# Reshaping a nanobody against a bacterial immunity protein

The target is a bacterial Immunity protein 63 domain-containing protein.

Target sequence: MKTLREIQSEIEKLASVIGASRNDLPTYGRTRDFAYPHIEVDTTHYHYVVVERGQEISRQTTRDFEELLFWVFADATHNLAFAFELAHRVEDQDCRRIAFPKQIELLNLINPKMAARRGEEIAEILRNAPYNDEPVKALNRRRLNRAT

Starting nanobody, numbered sequentially along the chain: DVQLVESGGGLVQPGGSLRLSCAASGFVVSSYLSGWFRQAPGKEREFIGAIRPGSDTTYYAVSEKGRFTISRDNSKNTLYLQMNSLRPEDTAVYYCAATEGGSRGLGSEKIYKYWGQGTLVTVSS

Predicted complex (target, then binder):
Amino acid sequence: MKTLREIQSEIEKLASVIGASRNDLPTYGRTRDFAYPHIEVDTTHYHYVVVERGQEISRQTTRDFEELLFWVFADATHNLAFAFELAHRVEDQDCRRIAFPKQIELLNLINPKMAARRGEEIAEILRNAPYNDEPVKALNRRRLNRAT
Amino acid sequence: DVQLVESGGGLVQPGGSLRLSCAASGFVVSSYLSGWFRQAPGKEREFIGAIRPGSDTTYYAVSEKGRFTISRDNSKNTLYLQMNSLRPEDTAVYYCAATEGGSRGLGSEKIYKYWGQGTLVTVSS
């Protein structure tokens, strides 16, 4: 197993490629609470752990360092992509139309296999919850009607 | 205006079930971080759980383990909280909350920009 210091070094190297900050990344060996993730390592496994109000609410465990990296960077690129969407908002549309492609772009910069895996996840998400612009368009129609 | 409106609260007996709805307007419910909180009289507002934008990944407070389920229906633009095995201690005003952007610190009420007015759930005989 890699040490927490080695894990942090590898994660920070990849994070710099996509411009991820401390708030986009887990902490190492200790929690921030508030459902922020942190990494724990024992002699045989890596753990990706979430704590809320001092209590563990989630624990994902793997022997595979690449699996740990996917959890870290799927979360980090999710945050970066939705922040990017907010800063570049196109009116009258579902935010995911910008955020999903941006997440894939960022993952491709780190590891094309991560991007492909997330792309399959996104395809399944969209099968169950297709893009839907109507709630935003309906709001804008109501605003226009009030203005006349 | 972005708005969230809770409904489905009421009186229910211990051991019963109840489904709360949170109708969203002005944004697509599946594109925002969305969650449920509750506040019992005289207590701080308490995180119940959240569902991330762009996925079906959910997080729940430990005290709710196995009893509560968060879901959404994109076609109705609505967030749900299914509550089972209700106890008197679950009596509270239940709020849905949402925010755009990333999902960092999703258990902190401070990151949620939009809030409903709440719906009262009373669990008693």

All structures and binding effects here are computed, and none has been tested experimentally.

## CDR1 and CDR3

What is the expected effect of changing the nanobody's Ser30 to Asn, Ser31 to Lys and Arg104 to Lys?

Prediction: Binding is greatly impaired relative to the start. Originally, Ser31 rests against target Cys95 and Arg96, while Arg104 lies against target Asn23, Asp24, Tyr36 and Asn79. The variant cannot be placed reliably, and no single substitution can be blamed.

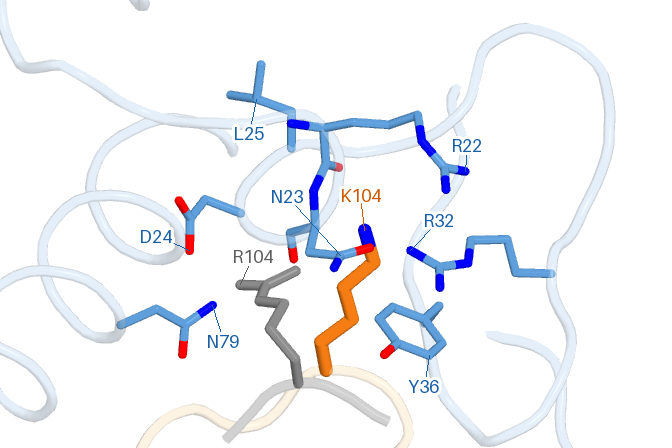
Arg104 to Lys, overlaid on the earlier pose near target Asn23, Asp24 and Tyr36, with the old side chain gray, the new one orange and target residues blue. These views use one predicted model apiece and draw its polar contacts as dashes; the description keeps to bonds found in a majority of the models.

Do Ser31 to Ala, Tyr32 to Phe and Gly102 to Lys compromise recognition?

Prediction: Yes, severely. Phe32 lacks the hydroxyl of tyrosine, and the hydrogen bond to target Arg89 disappears. Ala31 keeps contact with target Arg96 but loses Cys95, and Lys102 only grazes target Asn79. New contacts, including a salt bridge from binder Glu100 to target Arg89, apparently cannot compensate.

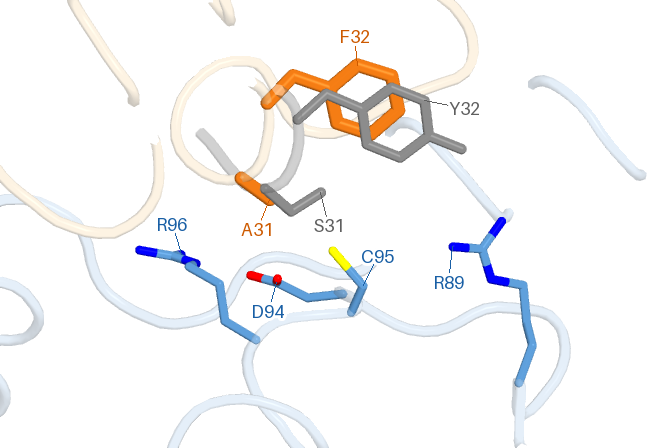
Ser31 to Ala and Tyr32 to Phe near target Arg89, Cys95 and Arg96.

Does Lys113 to Asp make the nanobody stickier?

Prediction: No, far less sticky. Neither residue holds a steady contact with the target. Binder Arg104 loses its packing against target Asp24, but the contacts do not explain so large a drop.

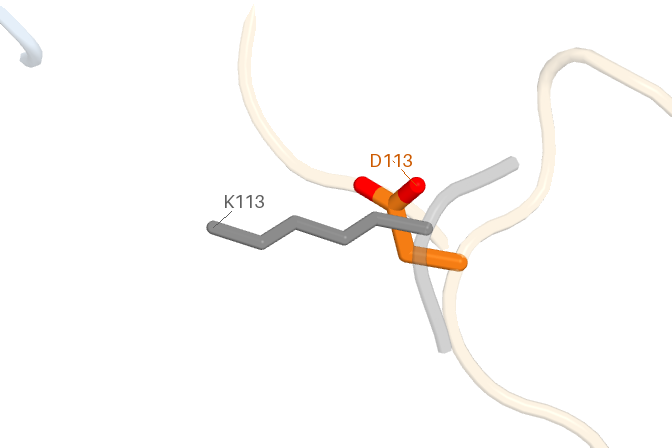
Lys113 to Asp, with no target residue close enough to draw.

## CDR2 and the middle of CDR3

Are Gly54 to Phe, Tyr59 to Asp and Gly105 to Thr likely to strengthen binding?

Prediction: No, they probably weaken it greatly. In the starting design, the Gly54 backbone hydrogen-bonds to target Arg118, Tyr59 covers target Val50 and Ile57, and Gly105 skims target Phe34 and Tyr36. The variant has no dependable pose. Crowding at the glycines, or charge beside hydrophobic residues, could be responsible.

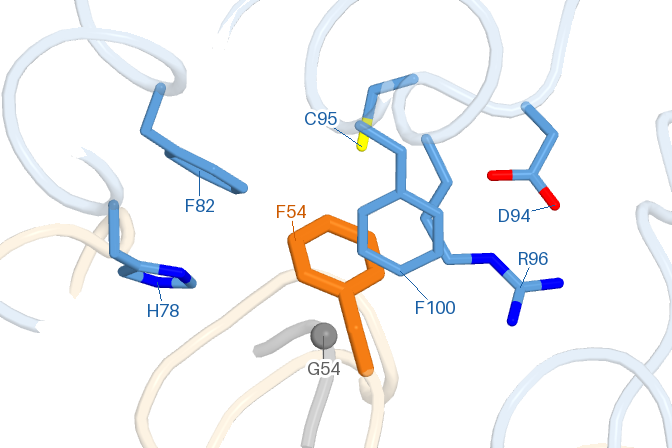
Gly54 to Phe near target His78, Phe82 and Phe100.

How is Gly102 to Glu expected to compare with the incumbent, still the starting design?

Prediction: Binding is likely much poorer. Gly102 brushes target Asn79, Phe82 and Ala83, whereas the glutamate variant finds no convincing fit. There may be little room beside this helix, or the loop may need glycine's flexibility.

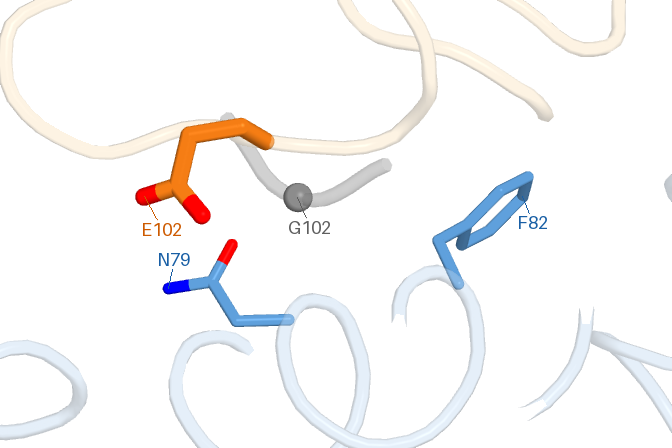
Gly102 to Glu, overlaid on the earlier pose beside target Asn79 and Phe82.

Does recognition suffer with Arg104 to His, Leu106 to Asp and Ser108 to Thr?

Prediction: Yes, badly. Besides altering Arg104, this round replaces Leu106, which touches target Ala35 and pairs with the backbone of target Phe34, and Ser108, which leans on that same phenylalanine. Aspartate may suit this nonpolar patch poorly, though the new pose is too uncertain to tell.

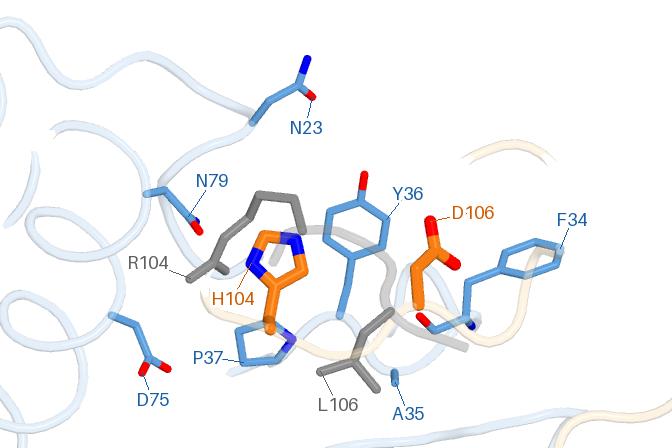
Arg104 to His and Leu106 to Asp, overlaid on the earlier pose near target Phe34, Ala35 and Tyr36.

Do Tyr32 to Phe, Gly102 to Arg and Arg104 to Glu give a stickier binder?

Prediction: No, a much less sticky one, with no trustworthy pose. The set removes the tyrosine that bonds to target Arg89, enlarges Gly102 and puts negative charge where arginine meets target Asp24. Any of these could hurt.

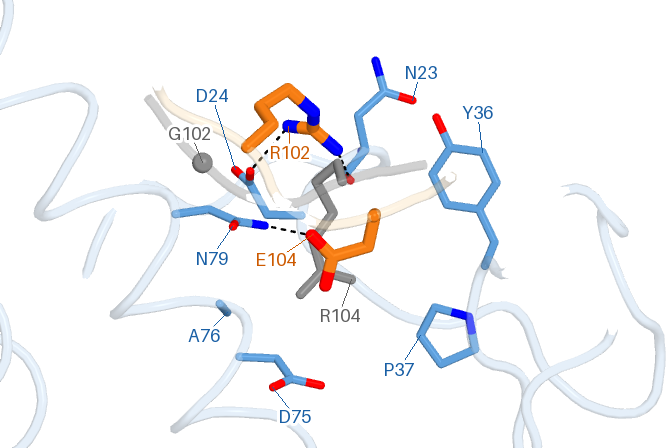
Arg104 to Glu and Gly102 to Arg near target Asp24, Tyr36 and Asn79.

## Around target Cys95 and Phe82

Is Ser30 to Leu likely to strengthen binding?

Prediction: Yes, likely. Serine scarcely reaches target Arg96 and Ala129, while leucine settles against target Cys95, plausibly a useful hydrophobic contact. The pose also shifts: binder Val28 moves from target Asp94 and Pro135 to Val136, and framework Glu46 gains a salt bridge with target Arg53. The benefit may therefore be partly indirect. Leu30 joins the incumbent.

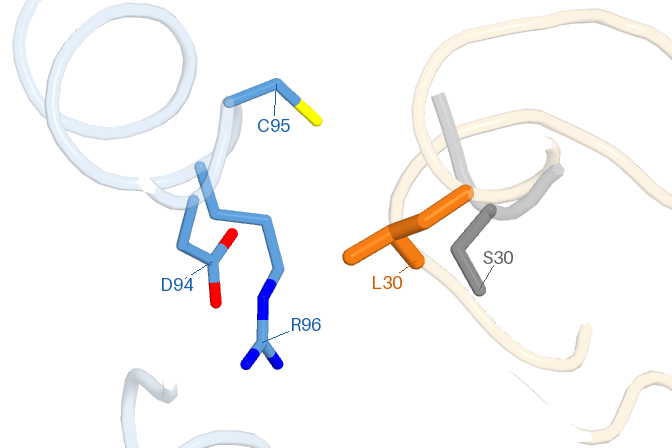
Ser30 to Leu near target Asp94, Cys95 and Arg96, with the old binder overlaid on the new pose.

What should we expect from Phe27 to Leu, Pro53 to Val and Gly105 to Phe?

Prediction: Much weaker binding than the incumbent's. Phe27 and Gly105 make only glancing contacts, but Pro53 nestles against target His78 and Phe82 and hydrogen-bonds to that histidine through its backbone. Losing its rigid ring might matter, although no reliable complex emerges to show it.

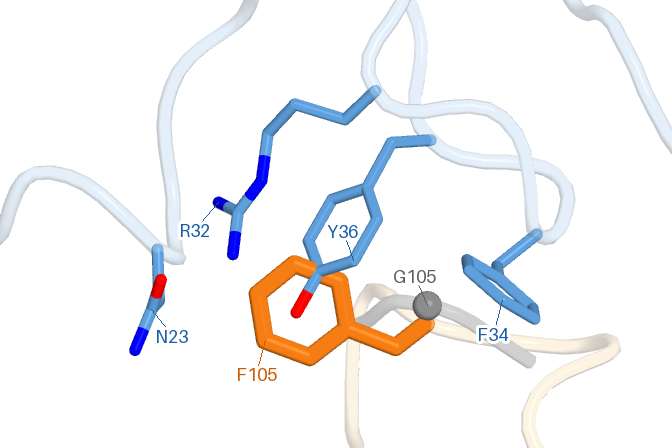
Gly105 to Phe, overlaid on the earlier pose near target Phe34 and Tyr36.

## Target Arg118 and the Asp75 to Leu86 stretch

Do Ser55 to Asp, Arg104 to Asn and Ser108 to Asn compromise recognition?

Prediction: No, recognition improves. Ser55 has no steady partner, whereas Asp55 forms a salt bridge with target Arg118 and touches target Ile125. Asn104 gives up arginine's salt bridge with target Asp24 but hydrogen-bonds to the backbone of target Asn23. Position 108 stays against target Phe34. The new charge pair is an appealing explanation, but its effect is not isolated. All three substitutions carry forward.

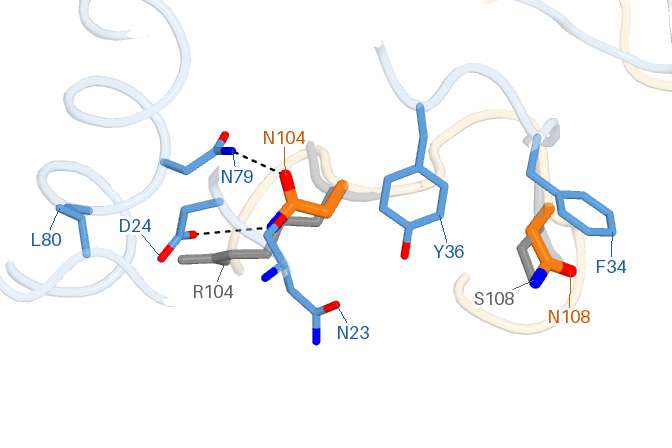
Arg104 to Asn and Ser108 to Asn near target Asn23, Phe34 and Tyr36.

Does Arg52 to Lys make the binder stickier?

Prediction: No, about equally sticky. Lysine preserves the salt bridge with target Asp75 and the packing against target His78, suggesting that either positive side chain serves. It avoids a close like charge at target Arg118, without evident net benefit. The incumbent keeps Arg52.

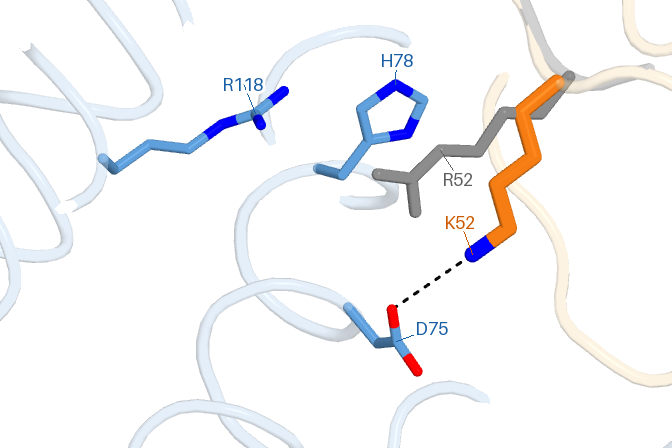
Arg52 to Lys beside target Asp75, His78 and Arg118.

Are Glu100 to Lys, Gly101 to Pro and Lys113 to Asp likely to tighten binding?

Prediction: Yes, probably. Gly101 has no steady contact, but proline fits against target Phe82, Ala83 and Leu86, perhaps burying nonpolar surface while stiffening the loop. Position 100 still touches target Leu86. Asp113 remains without a partner, and since it is very unfavorable alone in the starting design, its inclusion is no evidence that it helps. All three enter the incumbent.

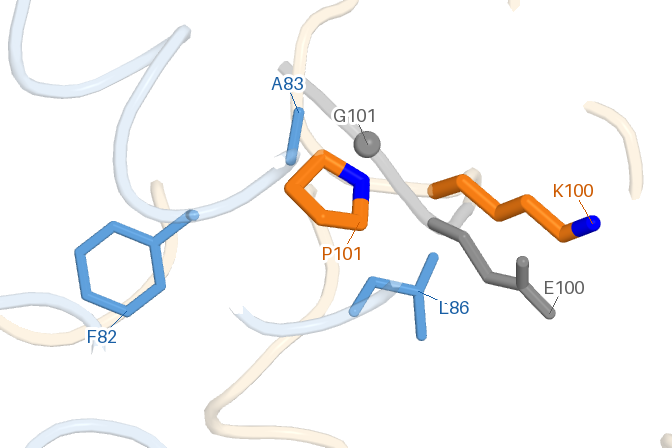
Gly101 to Pro and Glu100 to Lys beside target Phe82, Ala83 and Leu86.

## Across the three binding loops

What is the expected outcome of Phe27 to Tyr, Ser31 to Glu and Asn108 to Trp?

Prediction: Binding falls far below the incumbent's. Glu31 turns a hydrogen bond with target Arg89 into a salt bridge, position 27 still grazes target Leu139, and position 108 still meets target Phe34. However, the pose shifts, separating Leu30 from target Cys95 and breaking the backbone bond between Gly107 and target Phe34. Those losses may outweigh the new charge pair.

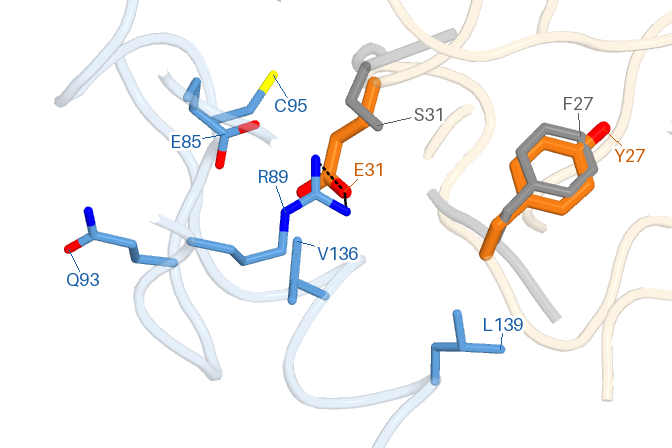
Ser31 to Glu and Phe27 to Tyr near target Arg89, Cys95 and Leu139.

Is recognition compromised by Gly54 to Gln, Leu106 to Tyr and Asn108 to Gly?

Prediction: Yes, heavily, and the binding geometry becomes uncertain. Gly54 sits just within reach of target Phe82, Arg96, Phe100 and Ile125, so glutamine may crowd them. The other substitutions both alter residues that hold target Phe34.

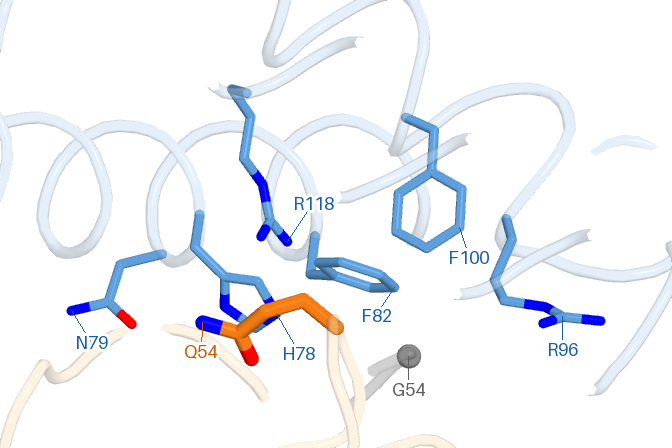
Gly54 to Gln, overlaid on the earlier pose near target Phe82, Arg96 and Phe100.

Is the nanobody stickier with Ser103 to Gly, Asn104 to Asp and Gly105 to Tyr?

Prediction: No, far less sticky. Two lightly engaged positions gain hydrogen bonds, Gly103 to target Asp24 and Tyr105 to target Arg32. But Asp104 loses the bond to the backbone of target Asn23 and most contact with target Tyr36, possibly because its side chain lacks asparagine's hydrogen-bond donor.

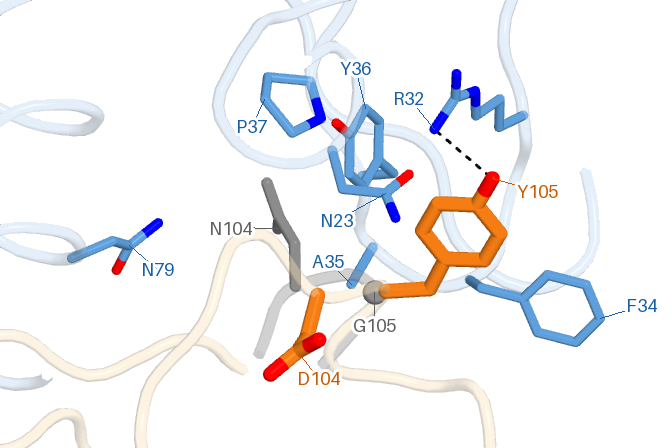
Asn104 to Asp and Gly105 to Tyr near target Asn23, Arg32 and Tyr36.

Are Arg52 to Lys, Asp55 to Arg and Leu106 to Ile likely to strengthen binding?

Prediction: No, they probably weaken it. Arg55 takes over target Asp75 and His78 from position 52, while Ile106 keeps the backbone bond with target Phe34. The salt bridge to target Arg118 gives way to neighboring positive charges, a plausible cause of the decline.

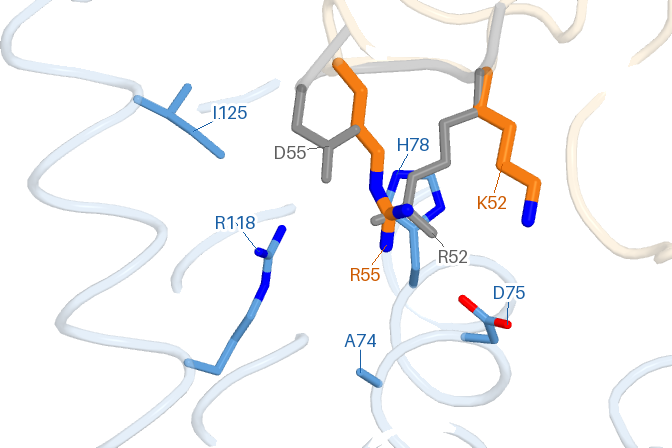
Asp55 to Arg and Arg52 to Lys near target Asp75, His78 and Arg118.

## The whole interface

The best design, predicted to bind far better than the start, combines Ser30 to Leu, Ser55 to Asp, Glu100 to Lys, Gly101 to Pro, Arg104 to Asn, Ser108 to Asn and Lys113 to Asp.

Its sequence: DVQLVESGGGLVQPGGSLRLSCAASGFVVLSYLSGWFRQAPGKEREFIGAIRPGDDTTYYAVSEKGRFTISRDNSKNTLYLQMNSLRPEDTAVYYCAATKPGSNGLGNEKIYDYWGQGTLVTVSS

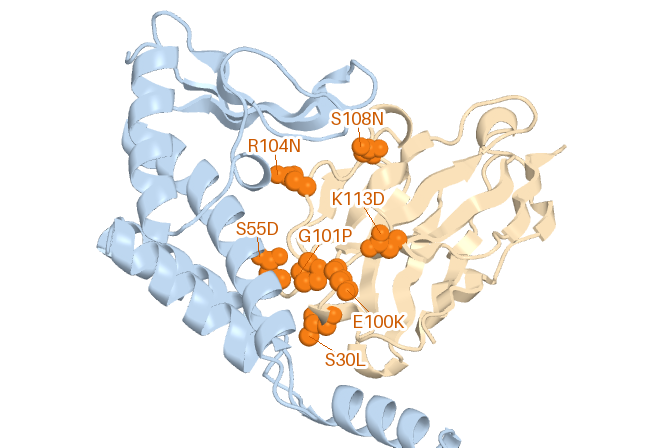
The final complex, with the target pale blue, the binder pale orange and side chains that differ from the start as orange spheres.

The predictions favor nonpolar contacts on the target's helices: leucine at binder position 30 against target Cys95, and prolines at 53 and 101 around target Phe82. They also favor matched charges, with Arg or Lys at 52 facing target Asp75 and Asp at 55 facing target Arg118. In CDR3, the favored design bonds Asn104 to the backbone of target Asn23 and pairs the backbones of 106 and 107 with target Phe34. Among the gains, only Leu30 is isolated.

The predictions argue against enlarging the binder's Gly102. With less certainty, because those substitutions come in groups, they also disfavor enlarging Gly54 or Gly105, replacing Ser31, Tyr32 or Leu106, and placing an acid at 104 or a positive charge at 55. Added hydrogen bonds and salt bridges appear to be a poor trade when they come with a looser hold on target Cys95 or on the target's Phe34 to Tyr36 loop.